Scientist: What surface does this binder cover? The target is a viral CYTH domain-containing protein, and the binder is a 66-residue minibinder.

Target sequence: MQIKKITDINGRVTYKVDRAEILFRNFAGAEGRYNAKGKRNFNLKLDKDSAKMLEEDGFNVRYLQPREEGDEPLPILKINVNMESNRPPLVEYKNDHGIKQLDENTIIKLDDADFKELHIEFSPYHREDTTTAWANKIQAVVEEDEFESRFYDVPDSSANTMTFARVNKHEDE

Starting binder: QSSEEFLRYQLEIWDLLDEYPIPRNEQEERARQQLFALKDKLQRGEPLTEAEQRQLDEIERFLRRR

Folding the sequences together gives this model.
């Protein structure tokens, strides 16, 4: 993975993660013993340098101990996804047949996807002494099930026109 | 207990501890102490027994009702 911290001209911080690996995804917001209904999230796996940077920036990085004795702790960060905001994250789904944008009804496709590549952009939400992470952009390159038809339309160039992110999704929580 | 479940229990315990950081009464304080004990066991590489898995479920339900 590669992670870059980017500060724009207005002082807004964004983190771009190339070739992300994730755990315990719940893009559908399914209720379970681990998740309240409607809460969409996943856990980003971190290397040591990224974990240190994110902790210094105030994020709640967690260290999971693998079961195998002698294995190194696994740093992770929960990334929250708000598809119900007035500016939801841009979610792109690419397979061998084209690219489409996912919405709150179709993002469930990522829960069972086999990622060839996954790229994540997220921003901090600061509140007193806590900082949470919220997805701005998710770009998934996936392996398709062989039974999937070619019913996907090729998305327009909306990802290439780059909607200027005036981010209001952090305030929905 | 699979390797994935082993990591999942640790994450669940940390979510509960972070979501309910300040106990409001003795029952919540005891629930937090039990969460720390379960987490410590997992951190030593020891999987949760079925009874301990049920204990975690009960703690989770108790705290989420708050």

Colleague: It covers a patch of strands and loops. The binder's first helix lies across the target's Phe24 and Leu64, among basic residues such as Arg62, Arg67 and Lys78. Its third helix reaches the target's Arg33. All structures and binding effects here are model predictions, not experimental findings.

Scientist: Does a candidate with F6L and L11F show enhanced affinity over the starting design?

Colleague: No, predicted affinity is greatly diminished. In the first helix, Phe6 rests on the target's Pro66 and Arg67, and Leu11 on its Phe24 and Arg62. The candidate has no reliable docked arrangement. A ring at 11 may crowd the interface, but either change could be responsible.

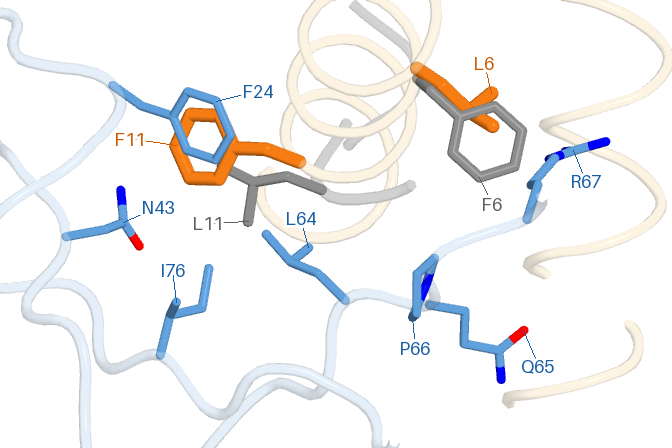
L11F and F6L near the target's Phe24, Leu64, Pro66 and Arg67, with old side chains gray, new ones orange and target residues blue. Throughout, dashed lines are the polar contacts of just the one model drawn; the text goes by what most predictions agree on, which may be fewer bonds.

Scientist: Imagine a version differing only by G45R. How would its affinity compare?

Colleague: Predicted affinity is higher. Gly45, in a binder loop, only grazes the target's Arg67, whereas arginine lies against its Gln65 and Glu69. The long side chain probably adds contact area, and its charge may suit that acidic stretch. This becomes the reference, our best design so far.

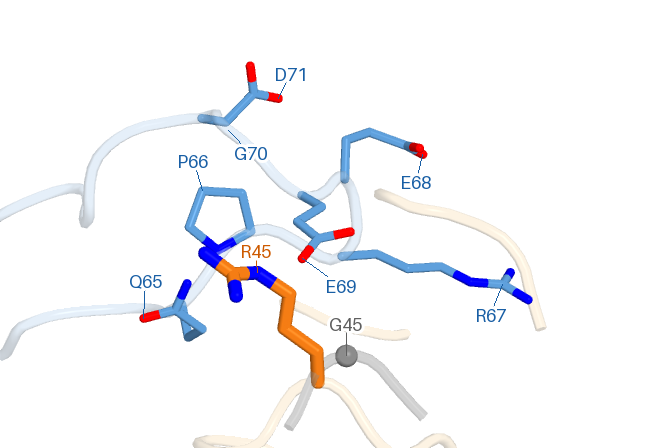
G45R beside the target loop from Gln65 to Asp71.

Scientist: Could Q1W, Q10Y and R64F give a tighter hold?

Colleague: No, the predicted hold is far looser. In the reference, Gln1 and Gln10 hydrogen-bond to the target's Arg67 and Gln65 backbone respectively, while the binder's Arg64 skims the target's Arg33 and Tyr34. With three new aromatics, no dependable pose emerges, and the blame can't be divided.

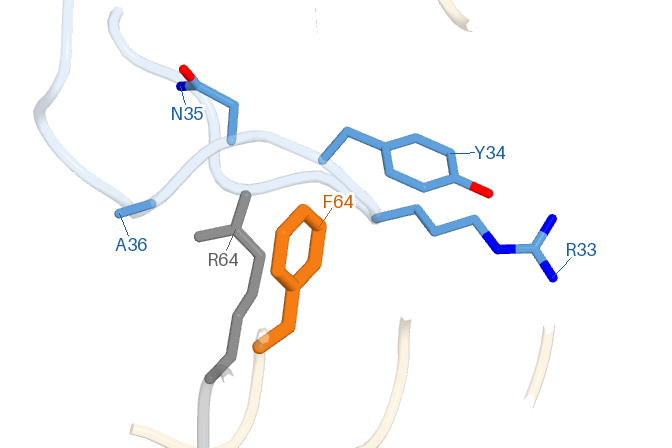
R64F, overlaid on the earlier design's pose, near the target's Arg33 to Ala36.

Scientist: Before I put E19R and L42I on the order sheet, do they hurt binding?

Colleague: Yes, predicted binding suffers badly. Position 19 trades a faint contact with the target's Lys39 for one with Tyr34, and 42 loses its brush with Gln65. Despite gains around the target's Arg33 and Tyr34, the binder's Leu7 leaves Phe24 and its Asp15 loses the Lys78 salt bridge. Added positive charge near those lysines may unsettle the helix.

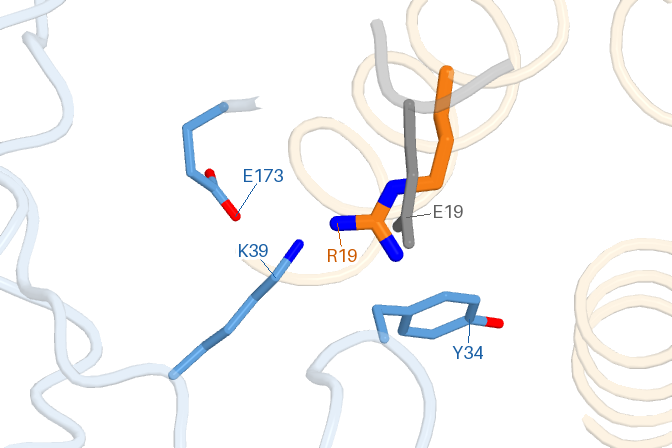
E19R with the target's Tyr34, Lys39 and Glu173.

Scientist: How does Q1W alone look?

Colleague: Poor; predicted binding deteriorates. The hydrogen bond to the target's Arg67 survives, since it uses the binder's backbone. The binder gains contacts with Tyr34, but its Trp14 comes away from the target's Tyr63 and Leu64, suggesting an unhelpful shift in seating.

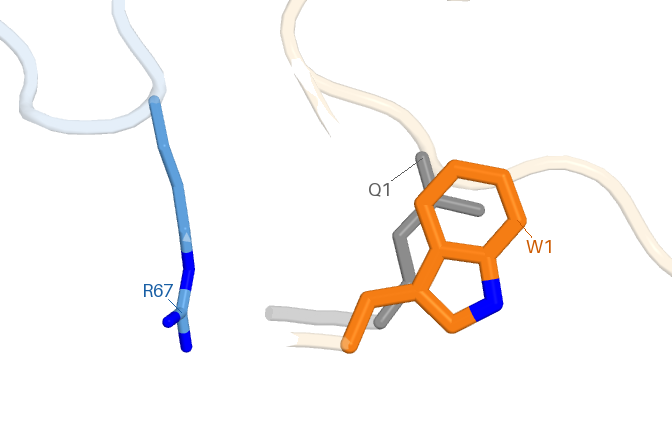
Q1W beside the target's Arg67.

Scientist: Do F6V and Q43L enhance affinity over the reference?

Colleague: No, predicted affinity is diminished. Valine at 6 keeps the target's Arg67 but no longer reaches Pro66. The binder's Gln43, in the second helix, hydrogen-bonds to the target's Tyr63 backbone, which a leucine side chain cannot do. Either loss could matter.

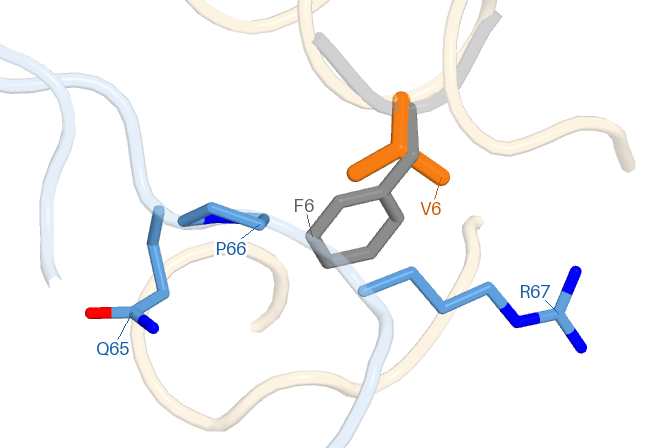
F6V with the target's Gln65, Pro66 and Arg67.

Scientist: Suppose the only differences are F6L and L11I. How does affinity compare?

Colleague: It is predicted to be lower than the reference's. Leu6 also misses the target's Pro66. Ile11 keeps Phe24 and exchanges Arg62 for Leu64 and Ile76, while the binder's Trp14 loses Tyr63 and Leu64. Both smaller residues at 6 give up the proline, hinting that the ring is useful, though neither change comes alone.

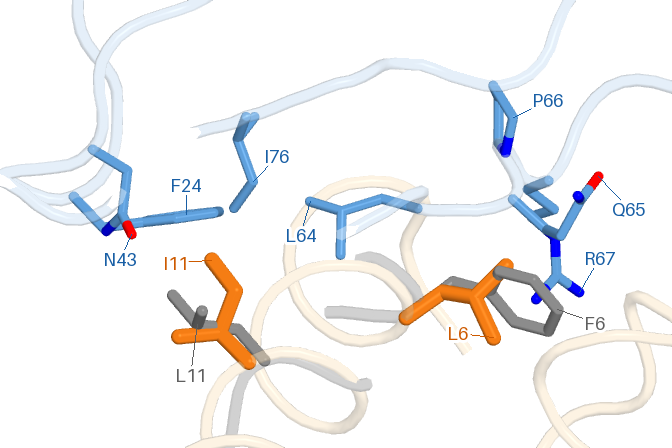
L11I and F6L near the target's Phe24, Leu64, Pro66, Arg67 and Ile76.

Scientist: Could E12I, R45G and D57A tighten the hold?

Colleague: No, the modelled hold is looser. Isoleucine at 12 touches the target's Tyr34 as glutamate does. But glycine at 45 surrenders Gln65 and Glu69, undoing the earlier gain, and alanine at 57, in the third helix, loses the salt bridge to Arg33.

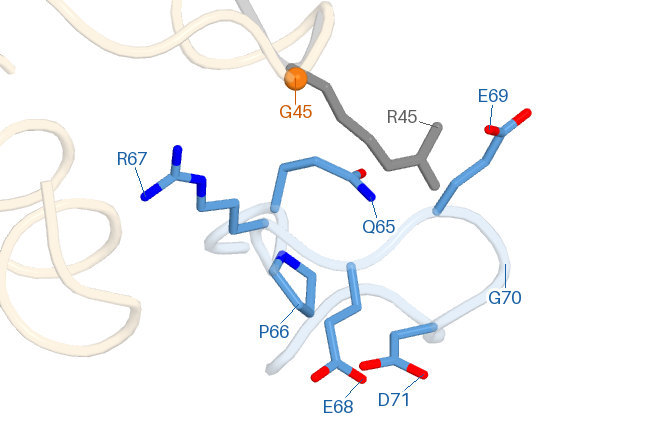
R45G beside the target loop from Gln65 to Asp71.

Scientist: Before I order L42Q with E60M, does that pair hurt binding?

Colleague: Yes, binding is predicted to suffer. Position 42 still just brushes the target's Gln65. Methionine at 60 settles against Arg33 and Tyr34, which glutamate hardly reaches, and the binder's Arg64 picks up Asn35. Those added contacts don't explain the decline.

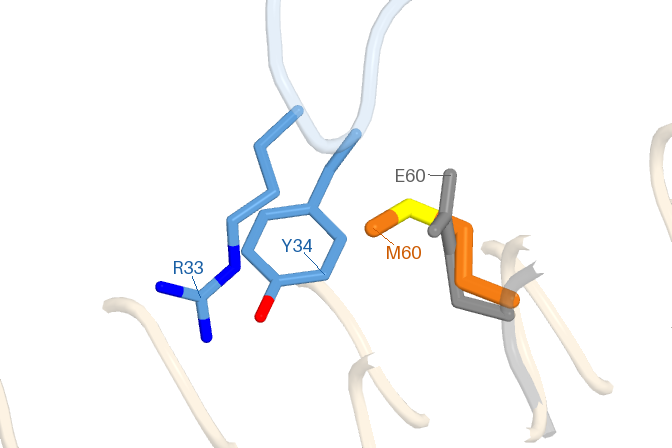
E60M with the target's Arg33 and Tyr34.

Scientist: How do R8Q, W14Y and R54Q look together?

Colleague: Promising: predicted binding improves. Gln8 keeps arginine's contact with the target's Phe24, and 54 stays off the interface. Tyr14 retains tryptophan's packing on Arg62 and Leu64 and adds a hydrogen bond to the Tyr63 backbone. That bond may help, as may shedding positive charge opposite a basic surface. All three changes enter the reference.

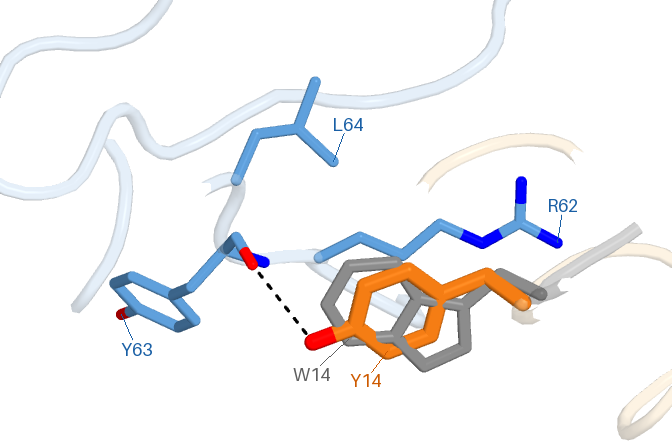
W14Y with the target's Arg62, Tyr63 and Leu64.

Scientist: Does a candidate carrying E4Y and P47D show enhanced affinity?

Colleague: No, computed affinity falls sharply. In the reference, Glu4 lies on the target's Phe24, and the loop residue Pro47 lightly touches its Arg67. The candidate finds no trustworthy pose, so contacts offer no explanation. Losing proline might loosen the binder's loop.

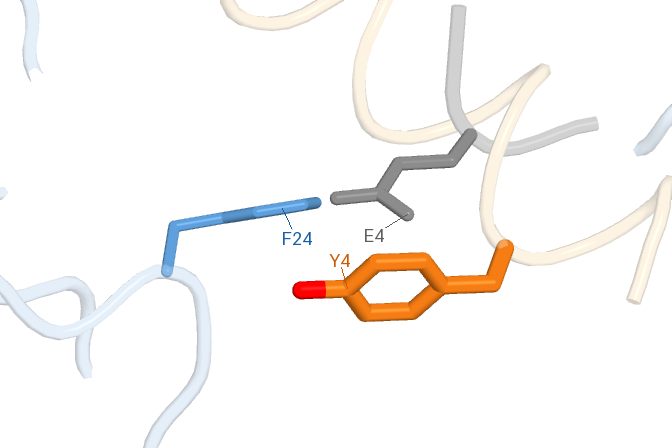
E4Y beside the target's Phe24.

Scientist: Imagine E4Y with Q43K and D57A instead. How would that compare?

Colleague: Predicted affinity is lower than the reference's. Tyr4 sits on the target's Phe24 as glutamate does, so it can be accommodated. However, Lys43 loses the hydrogen bond to the target's Tyr63 backbone, and Ala57 the bridge to Arg33. A new bond from the binder's Tyr9 to Arg33 apparently doesn't compensate.

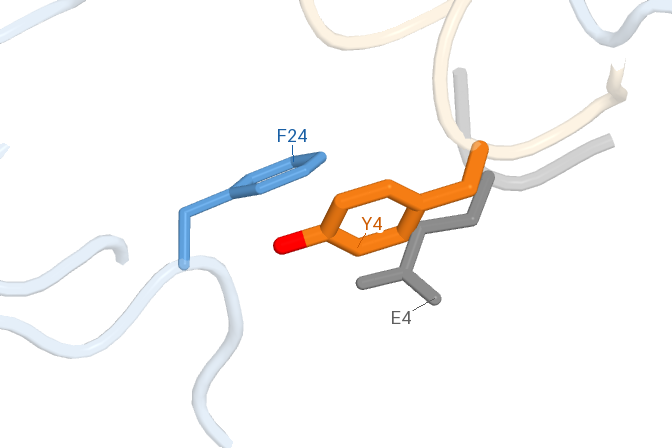
E4Y with the target's Phe24.

Scientist: Could D15S and L56V give a tighter hold?

Colleague: No, a looser one is predicted. Asp15 bridges the target's Arg62 and Lys78, and neutral serine loses both. Val56 drops leucine's marginal contact with Arg33, and the binder's Tyr14 loses its hydrogen bond. Although its Tyr9 gains Arg33 and its Glu19 gains Lys39, the missing charge at 15 seems the likeliest cost.

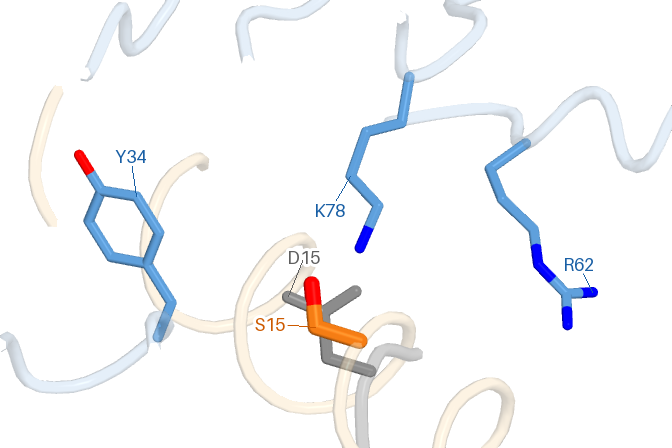
D15S with the target's Tyr34, Arg62 and Lys78.

Scientist: Before L11V and E60S go on the order sheet, do they hurt binding?

Colleague: No, they are predicted to help. Position 11 keeps the target's Phe24 and moves from its Asn43 to Leu64. Ser60 meets Tyr34, where glutamate only skirts Arg33. The binder's Leu56 also reaches Tyr34, and its Glu19 bridges Lys39 and Lys78. Smaller side chains may let the helices settle closer, though neither change earns separate credit. Both join the reference.

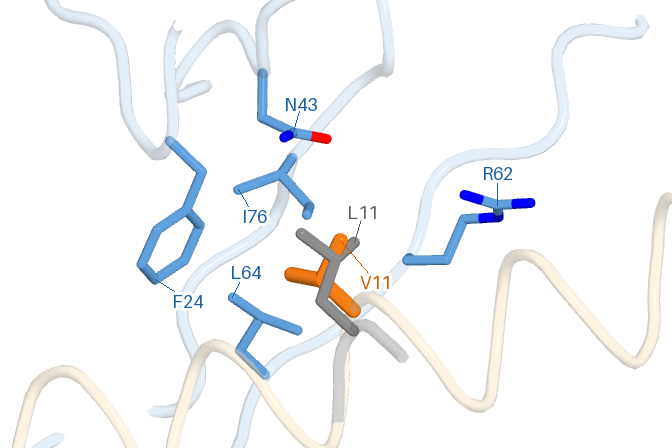
L11V with the target's Phe24, Asn43, Arg62, Leu64 and Ile76.

Scientist: How does Q10M look for binding?

Colleague: Very poor; predicted binding deteriorates greatly. Methionine preserves the packing on the target's Leu64 and Gln65 but lacks the amide that hydrogen-bonds to the Gln65 backbone. The binder also loses contacts from Phe6 to Pro66, Gln8 to Tyr34 and Glu19 to Lys39, while Tyr9 gains a bond to Arg33. This lone change suggests that the amide anchors the helix.

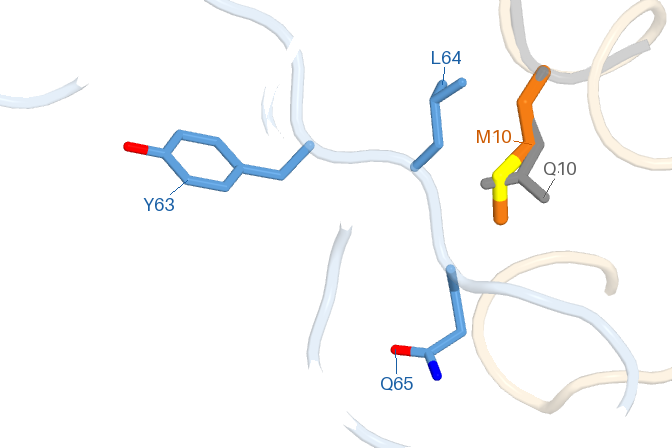
Q10M with the target's Tyr63, Leu64 and Gln65.

Scientist: Does Y9F enhance affinity over the reference?

Colleague: No, predicted affinity is comparable. The ring stays on the target's Tyr34 and also meets Arg33, so the hydroxyl seems dispensable. The binder's Glu19 loses its bridge to Lys39 at little apparent cost. The reference keeps tyrosine.

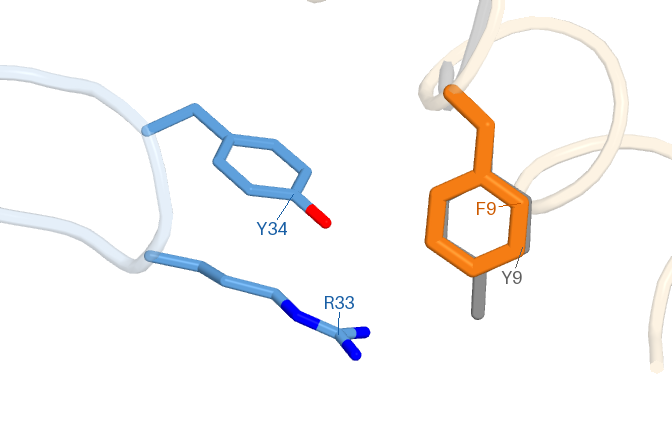
Y9F with the target's Arg33 and Tyr34.

Scientist: Picture a version differing only by F36Q. How would its affinity compare?

Colleague: It is predicted to be roughly unchanged. Neither residue at this second-helix position makes lasting contact with the target, which probably explains the tolerance, although the binder's Gln8 slips off Tyr34. The reference keeps phenylalanine.

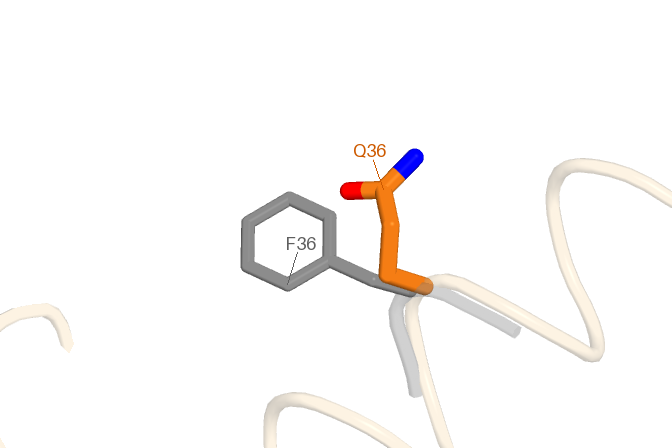
F36Q, with no target residue near enough to draw.

Scientist: Which design comes out best overall?

Colleague: The one carrying R8Q, L11V, W14Y, G45R, R54Q and E60S. It is predicted to bind far better than the start, with a confidently modelled interface.

Final binder: QSSEEFLQYQVEIYDLLDEYPIPRNEQEERARQQLFALKDKLQRREPLTEAEQQQLDEISRFLRRR

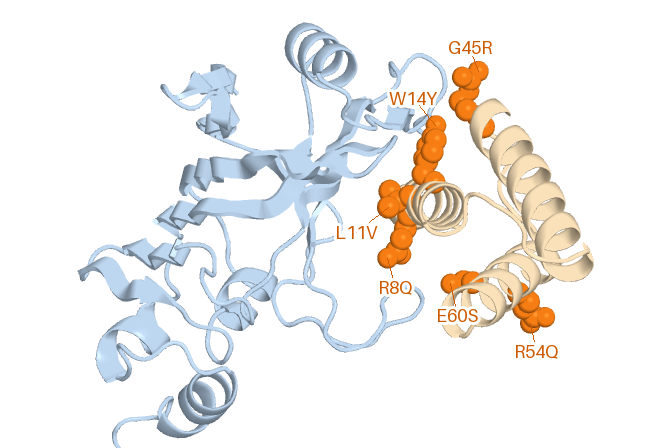
The final complex, with the target pale blue, the binder pale orange and side chains that differ from the start as orange spheres.

Scientist: So what does this target want from a binder?

Colleague: The predictions favor polar side chains that hydrogen-bond to its backbone: above all Gln10 to the target's Gln65, and probably Tyr14 and Gln43 to its Tyr63. Around them, the binder's Leu7 and compact Val11 cover Phe24 and Leu64, Phe6 covers Pro66 and Arg67, and the long Arg45 lies along the loop from Gln65 to Glu69.

They also favor acids facing the target's basic residues: Asp15 and Asp18 at Arg62, Asp15 and Glu19 at Lys78, and Asp57 at Arg33. Against the target's Tyr34, either tyrosine or phenylalanine serves at 9, and a small serine fits at 60.

The predictions argue against tryptophan at 1 and against losing the amide at 10. Less certainly, because those changes come in groups, they disfavor a ring at 11, a smaller residue at 6, replacing Gln43, and removing or reversing the negative charge at 15, 19 or 57.